A tryptophan on one helix is the most distinctive residue of this site, sharing it with leucines and charged side chains. The target is a GIY-YIG domain-containing protein, possibly just one domain of it, and the binder is a nanobody. All structures and outcomes here come from a model's predictions, and nothing was measured.

Target: MNWLVYLIRCSDGTLYTGITTDIERRLREHATGKGAKYFRGRQPVELLYLEEGHDRSSASKREIAIKRLRRTEKDLLPASTSNSLSRPDFALSWSPLLREVAVRQDPAATAP

Starting nanobody: EVQLVESGGGLVQAGGSLRLSCVASGILLRFKIHAWYRQPPGNERDWVATILLGLAKYADSVKGRFTVSRDNAKNTLYLQMNSLEPEDTATYYCWDRSRNIWGQGTLVTVSS

Co-folded model of the target and the binder:
């Protein structure tokens, strides 16, 4: 269960829906011409929505469902309870990676 | 070589403000997850804030007082700290998740 469903606001004001296993990599790809064709002439500006807890199949189904929404309905997604970005502990869900790597690269331990 | 360099720390009265900077070289900040952490004297490093694209998240202890932002043209991450309290005294570090790189830290001392 490592697939993410996401919604991005683009530089032209339009919204892009996609799925990925790594949101940092995918945003970089979109911005540098290695991502979706939609971003040839558009830049990702804001991550509005991130939905965790999917496998590839369920993420694909959810992506299709979101793409079928009217713009006014997509505009409600950022505030919905299914948006991982609105959870109080969202930033902490990335902390396990930091904790694991921070032990190996503690600035105090590597100081002269 | 990829480096992060924090600056802007110093001594400030309670209720005062400071703006910390984290200048990146060898890596672009725009499309990456970055965070501010702080290490109070004699304590472990605590998460302060995270930024990804247009989204920022904050620890409860700093919400409403601290603001993280990014200047893409200067390749610089900022932490605006308002309404500072003695409990905010710490060495502040910026962190790049993609390379797991820390800056050297900048000391903030808040006097009563």
């Amino acid at each position: 269960m490592n697939w993410l469903v996401y919604l991005i606001r683009c530089s032209d004001g339009t919204l892009y829906t996609g799925i990925t296993t790594d949101i940092e990599r995918r945003l970089r790809e979109h911005a540098t011409g290695k991502g979706a064709k939609y971003f040839r002439g558009r830049q990702p500006v804001e991550l509005l929505y991130l939905e965790e807890g999917h496998d590839r199949s369920s993420a694909s189904k959810r992506e299709i469902a979101i793409k079928r929404l009217r713009r006014t309905e997509k505009d409600l997604l950022p505030a919905s309870t299914s948006n991982s970005l609105s959870r109080p502990d969202f930033a902490l869900s990335w902390s396990p990676l930091l904790r694991e790597v921070a032990v190996r690269q503690d600035p105090a331990a590597t100081a002269p | 070589e990829v480096q992060l360099v924090e600056s802007g720390g110093g001594l400030v009265q309670a209720g005062g403000s400071l703006r910390l900077s984290c200048v990146a070289s060898g890596i672009l900040l725009r499309f990456k997850i970055h965070a501010w952490y702080r290490q109070p004297p004699g304590n472990e490093r605590d998460w302060v804030a995270t930024i990804l694209l247009g989204l920022a998240k904050y620890a409860d202890s700093v919400k409403g007082r601290f603001t993280v932002s990014r200047d893409n043209a200067k390749n610089t991450l900022y932490l605006q700290m308002n309404s500072l309290e003695p409990e905010d005294t710490a060495t502040y570090y910026c962190w790049d998740r993609s390379r797991n790189i820390w800056g050297q830290g900048t000391l903030v001392t808040v006097s009563s």

Numbering is sequential along each chain, not by an antibody scheme. Every swap is in the nanobody, and each variant is compared with the template, the best design so far.

What does Ile33Phe do in CDR1? Result: the swap is predicted to destabilize the complex. Ile33 packs against the target's Glu24 and Trp94, and its backbone hydrogen-bonds to Glu24. With phenylalanine no reliable pose emerges, perhaps because the ring is too bulky.

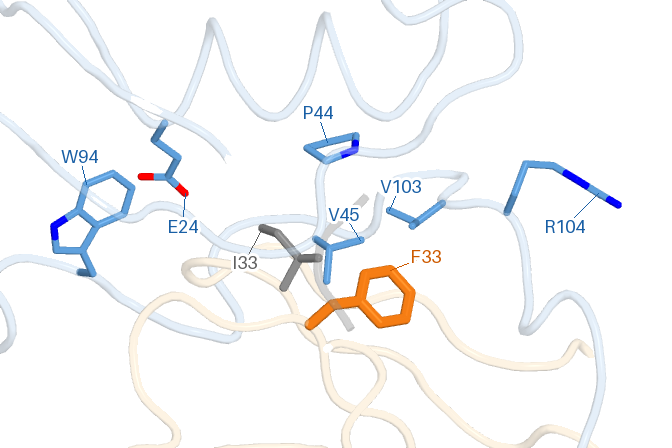
Ile33Phe near target Glu24 and Trp94, with the old side chain gray, the new one orange and target residues blue. Dashes in these pictures mark polar contacts in a single prediction; only those that persist from model to model count as bonds in the text.

How does Leu53Thr fare in CDR2? Result: predicted affinity decreases. Leu53 nestles among the target's Leu27, Pro44, Val45, Glu46 and Leu47. Threonine is shorter and more polar, so it probably fills this largely nonpolar patch poorly, though its placement is uncertain.

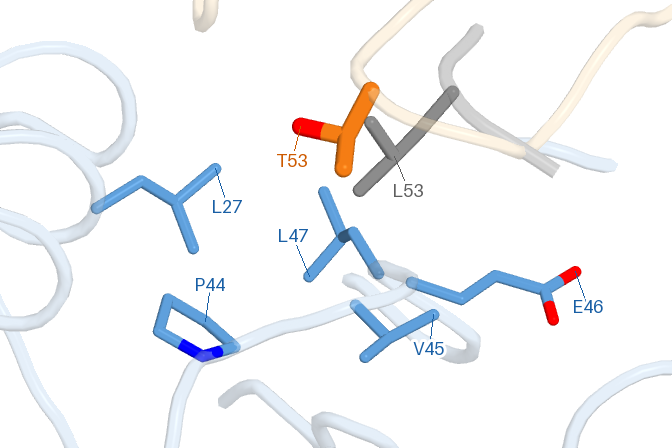
Leu53Thr beside target Leu27 and Pro44 through Leu47.

What follows from Arg30Gly with Phe31Thr in CDR1? Result: the pair is predicted to be damaging. Arg30 hydrogen-bonds to the target's Gln43, while Phe31 rests on its Arg28 and Ala31. Both side chains shrink and no dependable pose remains, but neither swap can be blamed individually.

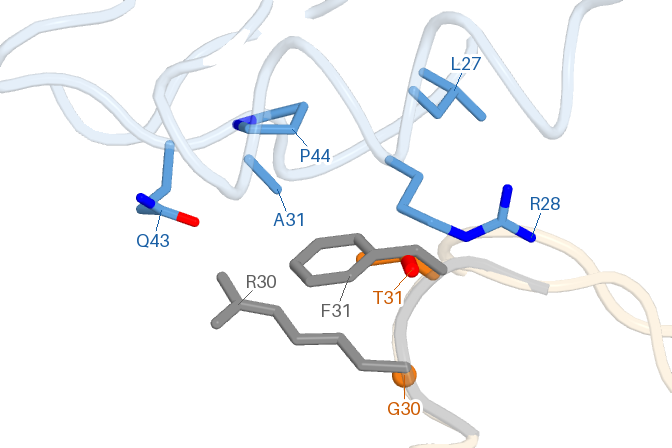
Arg30Gly and Phe31Thr, overlaid on the earlier pose, near target Arg28, Ala31 and Gln43.

And Ile33Tyr in CDR1 with Lys57Arg in CDR2? Result: together they are predicted to diminish binding. Lys57 hydrogen-bonds to the target backbone at Leu85 and Arg87 and touches Phe90. The variant cannot be placed with confidence. A second ring at position 33 is a plausible culprit, but it is not isolated here.

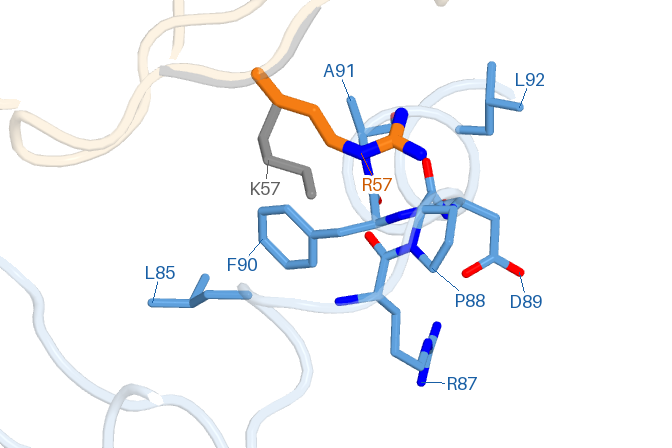
Lys57Arg, overlaid on the earlier pose, near target Leu85, Arg87 and Phe90.

What about Phe31Val alone? Result: predicted affinity falls. Valine stays hydrophobic but presumably lacks the ring's reach across the target's Arg28 and Ala31, and the model settles on no trustworthy arrangement.

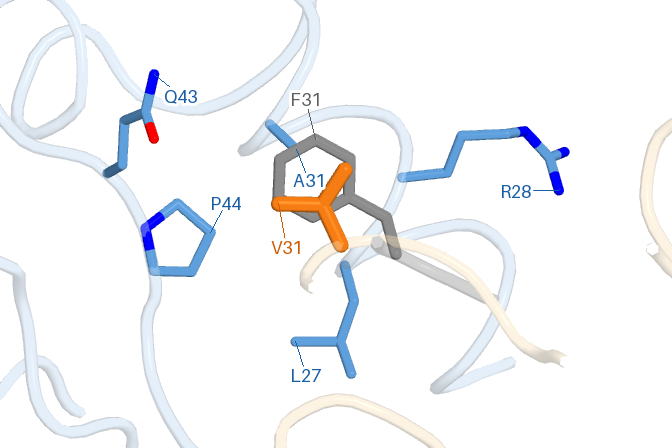
Phe31Val near target Leu27, Arg28 and Ala31.

How does Ile33Pro compare with the template? Result: it is predicted to be damaging. Proline has no backbone NH and restricts the chain, which may upset the hydrogen bond to the target's Glu24 and the packing on Trp94. The new pose is too uncertain to confirm this.

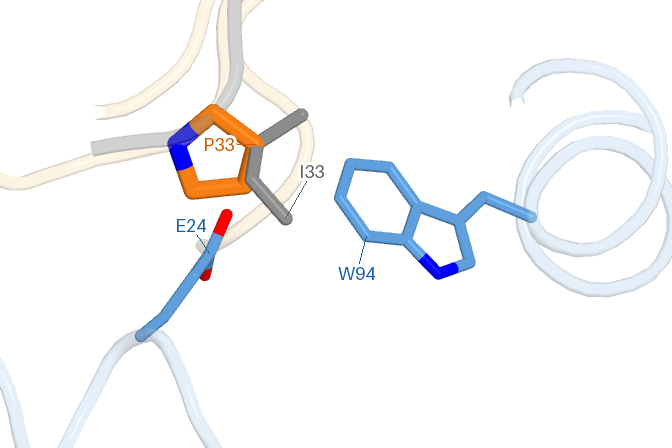
Ile33Pro, overlaid on the earlier pose, with target Glu24 and Trp94.

What do Trp95Met and Asn100Ala do in CDR3? Result: the combination is predicted to destabilize the complex. Neither original residue touches the target consistently, so the contacts do not explain why the pose becomes unreliable.

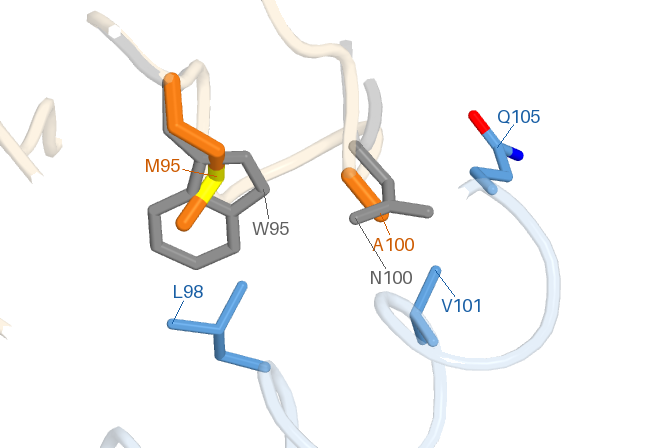
Trp95Met and Asn100Ala, overlaid on the earlier pose, with target Leu98, Val101 and Gln105.

Where does Leu53Ile lead? Result: predicted affinity decreases, and the pose is again in doubt. Isoleucine is as large and nonpolar as leucine but, like threonine, branches next to the backbone. The patch around the target's Leu27 and Leu47 seems to select for shape.

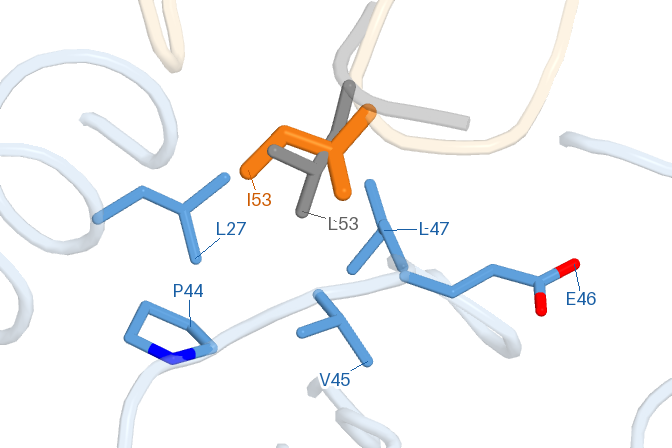
Leu53Ile beside target Leu27, Pro44 and Leu47.

What does Lys32Arg bring to CDR1? Result: it is predicted to boost binding. Both side chains put a positive charge near the target's Arg28, so the local contacts offer no explanation. Elsewhere, the nanobody's Leu53 gains a backbone-to-backbone hydrogen bond with the target's Leu47. This variant becomes the template.

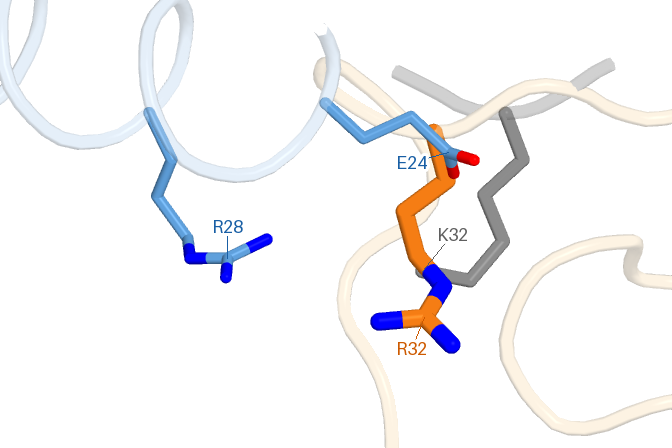
Lys32Arg near target Glu24 and Arg28.

What happens with Arg30Glu in CDR1 and Ser98Arg in CDR3? Result: the pair is predicted to be advantageous. Ser98 only grazes the target's Glu24, whereas Arg98 packs on Asp22 and Glu24 and forms a salt bridge with Asp22, a natural match for this acidic patch. Position 30 trades hydrogen bonds to the target's Gln43 and Pro44 for one from its own backbone to Arg28.

The pose shifts too: the nanobody's Trp95 meets the target's Trp94, while Ile33 loses both that contact and its hydrogen bond to Glu24. Credit cannot be divided between the swaps, and both enter the template.

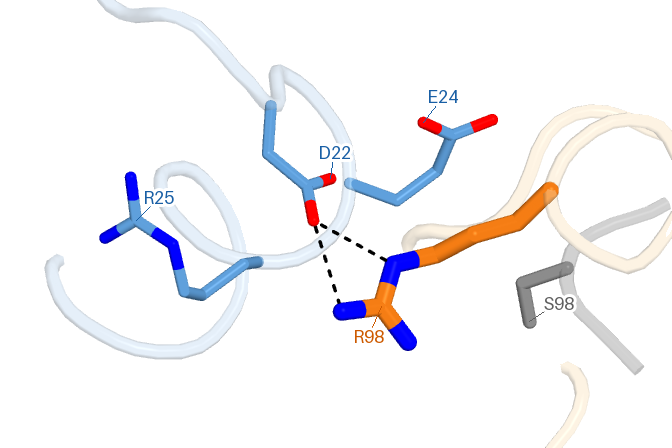
Ser98Arg beside target Asp22, Glu24 and Arg25.

What is the effect of Leu55Trp in CDR2? Result: predicted affinity increases greatly. In the template, Leu55 merely brushes the target's Glu46 and Leu47. Tryptophan lies against Leu85, Phe90, Ala91 and Trp94, and burying its broad ring in this hydrophobic cluster likely drives the gain. The pose moves again, costing hydrogen bonds from the nanobody's Tyr37 and Lys57, but Ile33 recovers its lost contacts and Phe31 reaches the target's Pro44. Trp55 is carried forward.

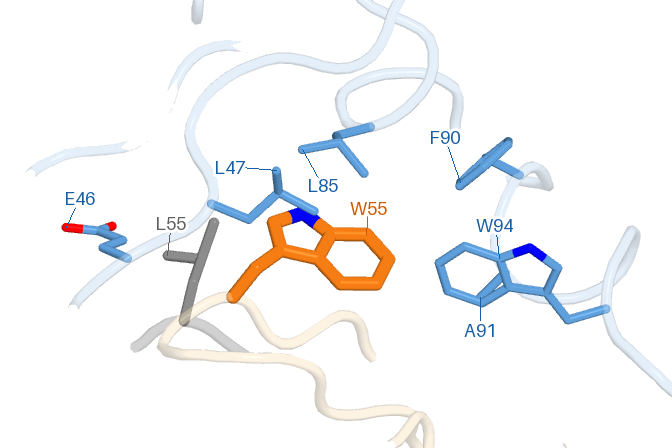
Leu55Trp with target Leu85, Phe90, Ala91 and Trp94.

How does Leu28Ile play out in CDR1? Result: it is predicted to be tolerated, with essentially no change. Neither side chain makes a lasting target contact, although the nanobody's Phe31 slips off the target's Pro44. The template keeps leucine.

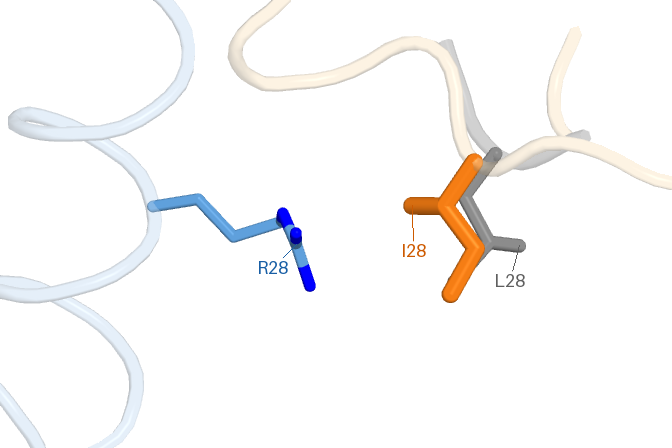
Leu28Ile near the target's Arg28.

And Trp95Val in CDR3? Result: the swap is predicted to diminish binding. Trp95 now packs on the target's Pro96, while valine holds no steady contact. The nanobody shifts, picking up the target's Val103 and Asp106 but losing contacts with Pro44, Trp94 and Ser95. The large ring may help set the binding orientation.

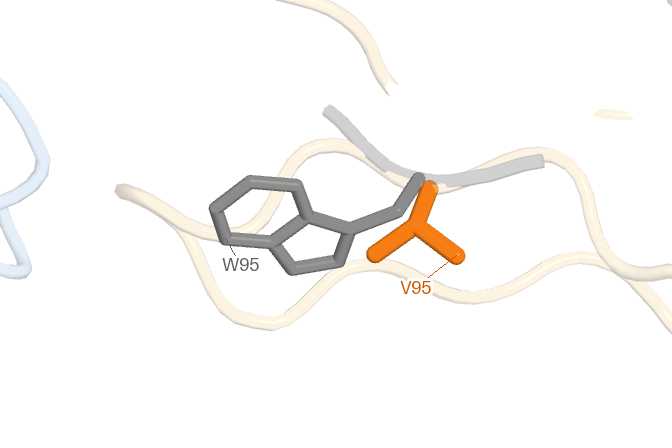
Trp95Val with the old binder overlaid on the new pose, and no target residue close enough to draw.

What does Phe31Glu do? Result: it is predicted to destabilize the complex severely. Phe31 by now covers the target's Leu27, Arg28, Ala31 and Pro44. Glutamate could in principle pair with Arg28, yet no credible pose is found. As with valine, losing the broad nonpolar face seems costly, and adding charge may compound it.

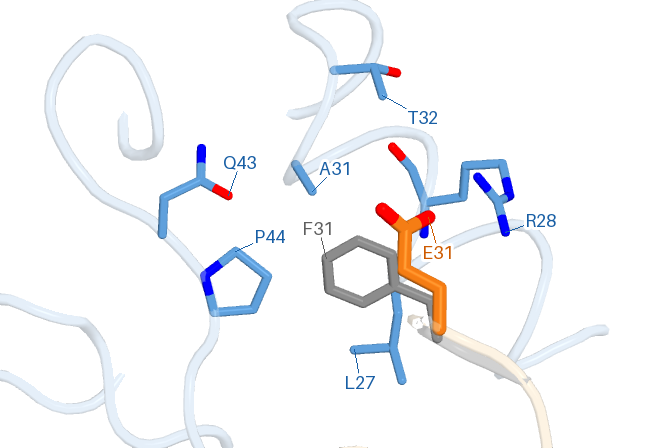
Phe31Glu, overlaid on the earlier pose, near target Leu27, Arg28, Ala31 and Pro44.

How does Gly54Ala fare in CDR2? Result: predicted affinity drops. Glycine hardly meets the target's Val45 and Glu46, whereas alanine packs on Glu46 and makes a backbone hydrogen bond with Val45. However, the nanobody's Leu52 and Leu53 lose their packing and hydrogen bond, respectively, with the target's Leu47. The added methyl apparently nudges the loop away from more valuable contacts.

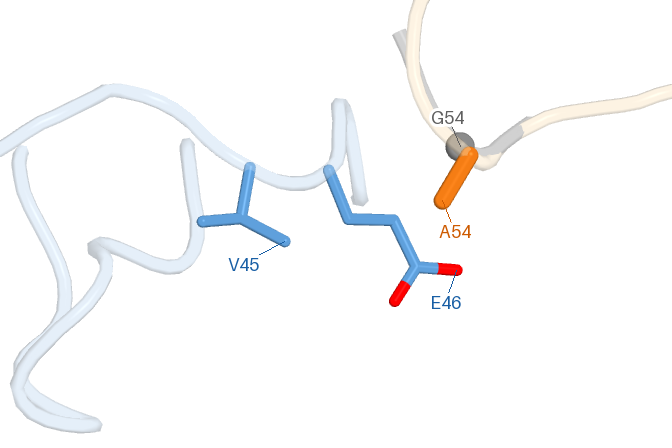
Gly54Ala beside target Val45 and Glu46.

What comes of Arg32Gln in CDR1? Result: it is predicted to be damaging. Glutamine removes the like charge near the target's Arg28, packs on Glu24 and hydrogen-bonds to its backbone, yet the nanobody's Phe31 comes off Arg28. That loss may outweigh the gains. Since arginine also outperforms lysine, charge alone is a poor guide here.

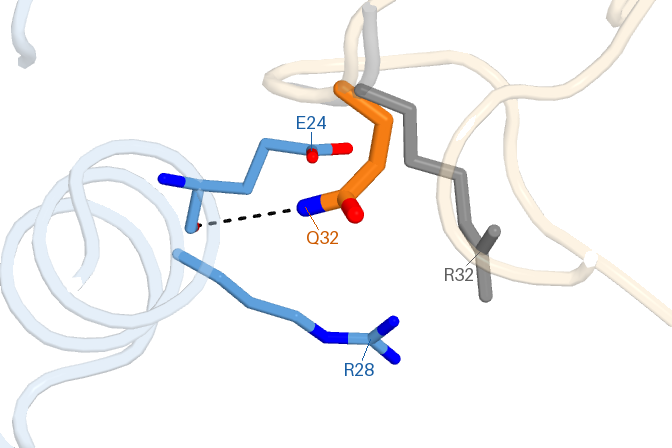
Arg32Gln near target Glu24 and Arg28.

What does Lys57Arg do by itself? Result: the swap is predicted to be neutral. In this template lysine packs on the target's Pro88 and Ala91, while arginine instead hydrogen-bonds to the backbone of Leu85, apparently an even trade. This points toward Ile33Tyr as the trouble in the earlier pair, although the template has since changed. Lysine stays.

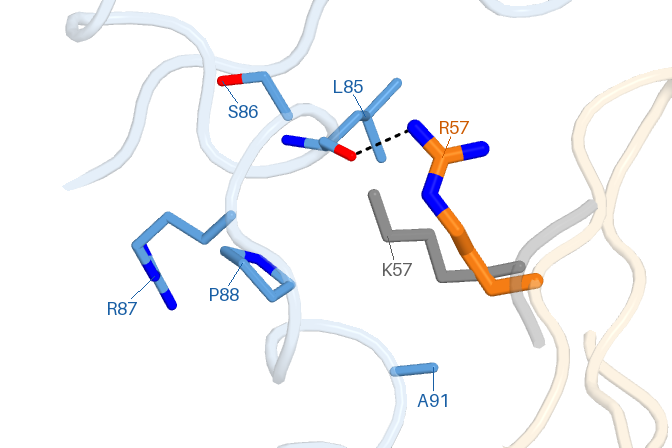
Lys57Arg near target Leu85, Pro88 and Ala91.

The best design overall carries Arg30Glu, Lys32Arg, Leu55Trp and Ser98Arg. Its interface is modelled with confidence, and it is predicted to bind far better than the start.

Final nanobody: EVQLVESGGGLVQAGGSLRLSCVASGILLEFRIHAWYRQPPGNERDWVATILLGWAKYADSVKGRFTVSRDNAKNTLYLQMNSLEPEDTATYYCWDRRRNIWGQGTLVTVSS

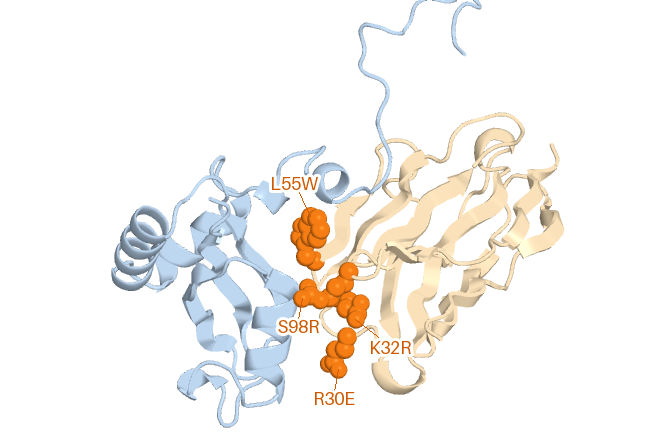
The whole final complex, with the target pale blue, the binder pale orange and side chains that differ from the start as orange spheres.

What, then, does this target want? The predictions favor well-fitted hydrophobic side chains: tryptophan at nanobody position 55 against the target's Leu85, Phe90, Ala91 and Trp94, phenylalanine at 31 over Leu27 and Arg28, isoleucine at 33 against Glu24 and Trp94, leucine at 53 beside Leu27 and Pro44, and tryptophan at 95 on Pro96. The target's acidic Asp22 and Glu24 are met by nanobody Arg97 and Arg98, though the former is never varied and the latter arrives only together with Glu30.

In the nanobody, the predictions also favor arginine at 32 and glycine at 54, and leave some freedom at 28 and 57. They argue against rings or proline at 33, branching next to the backbone at 53, small or charged residues at 31, and shrinking 95.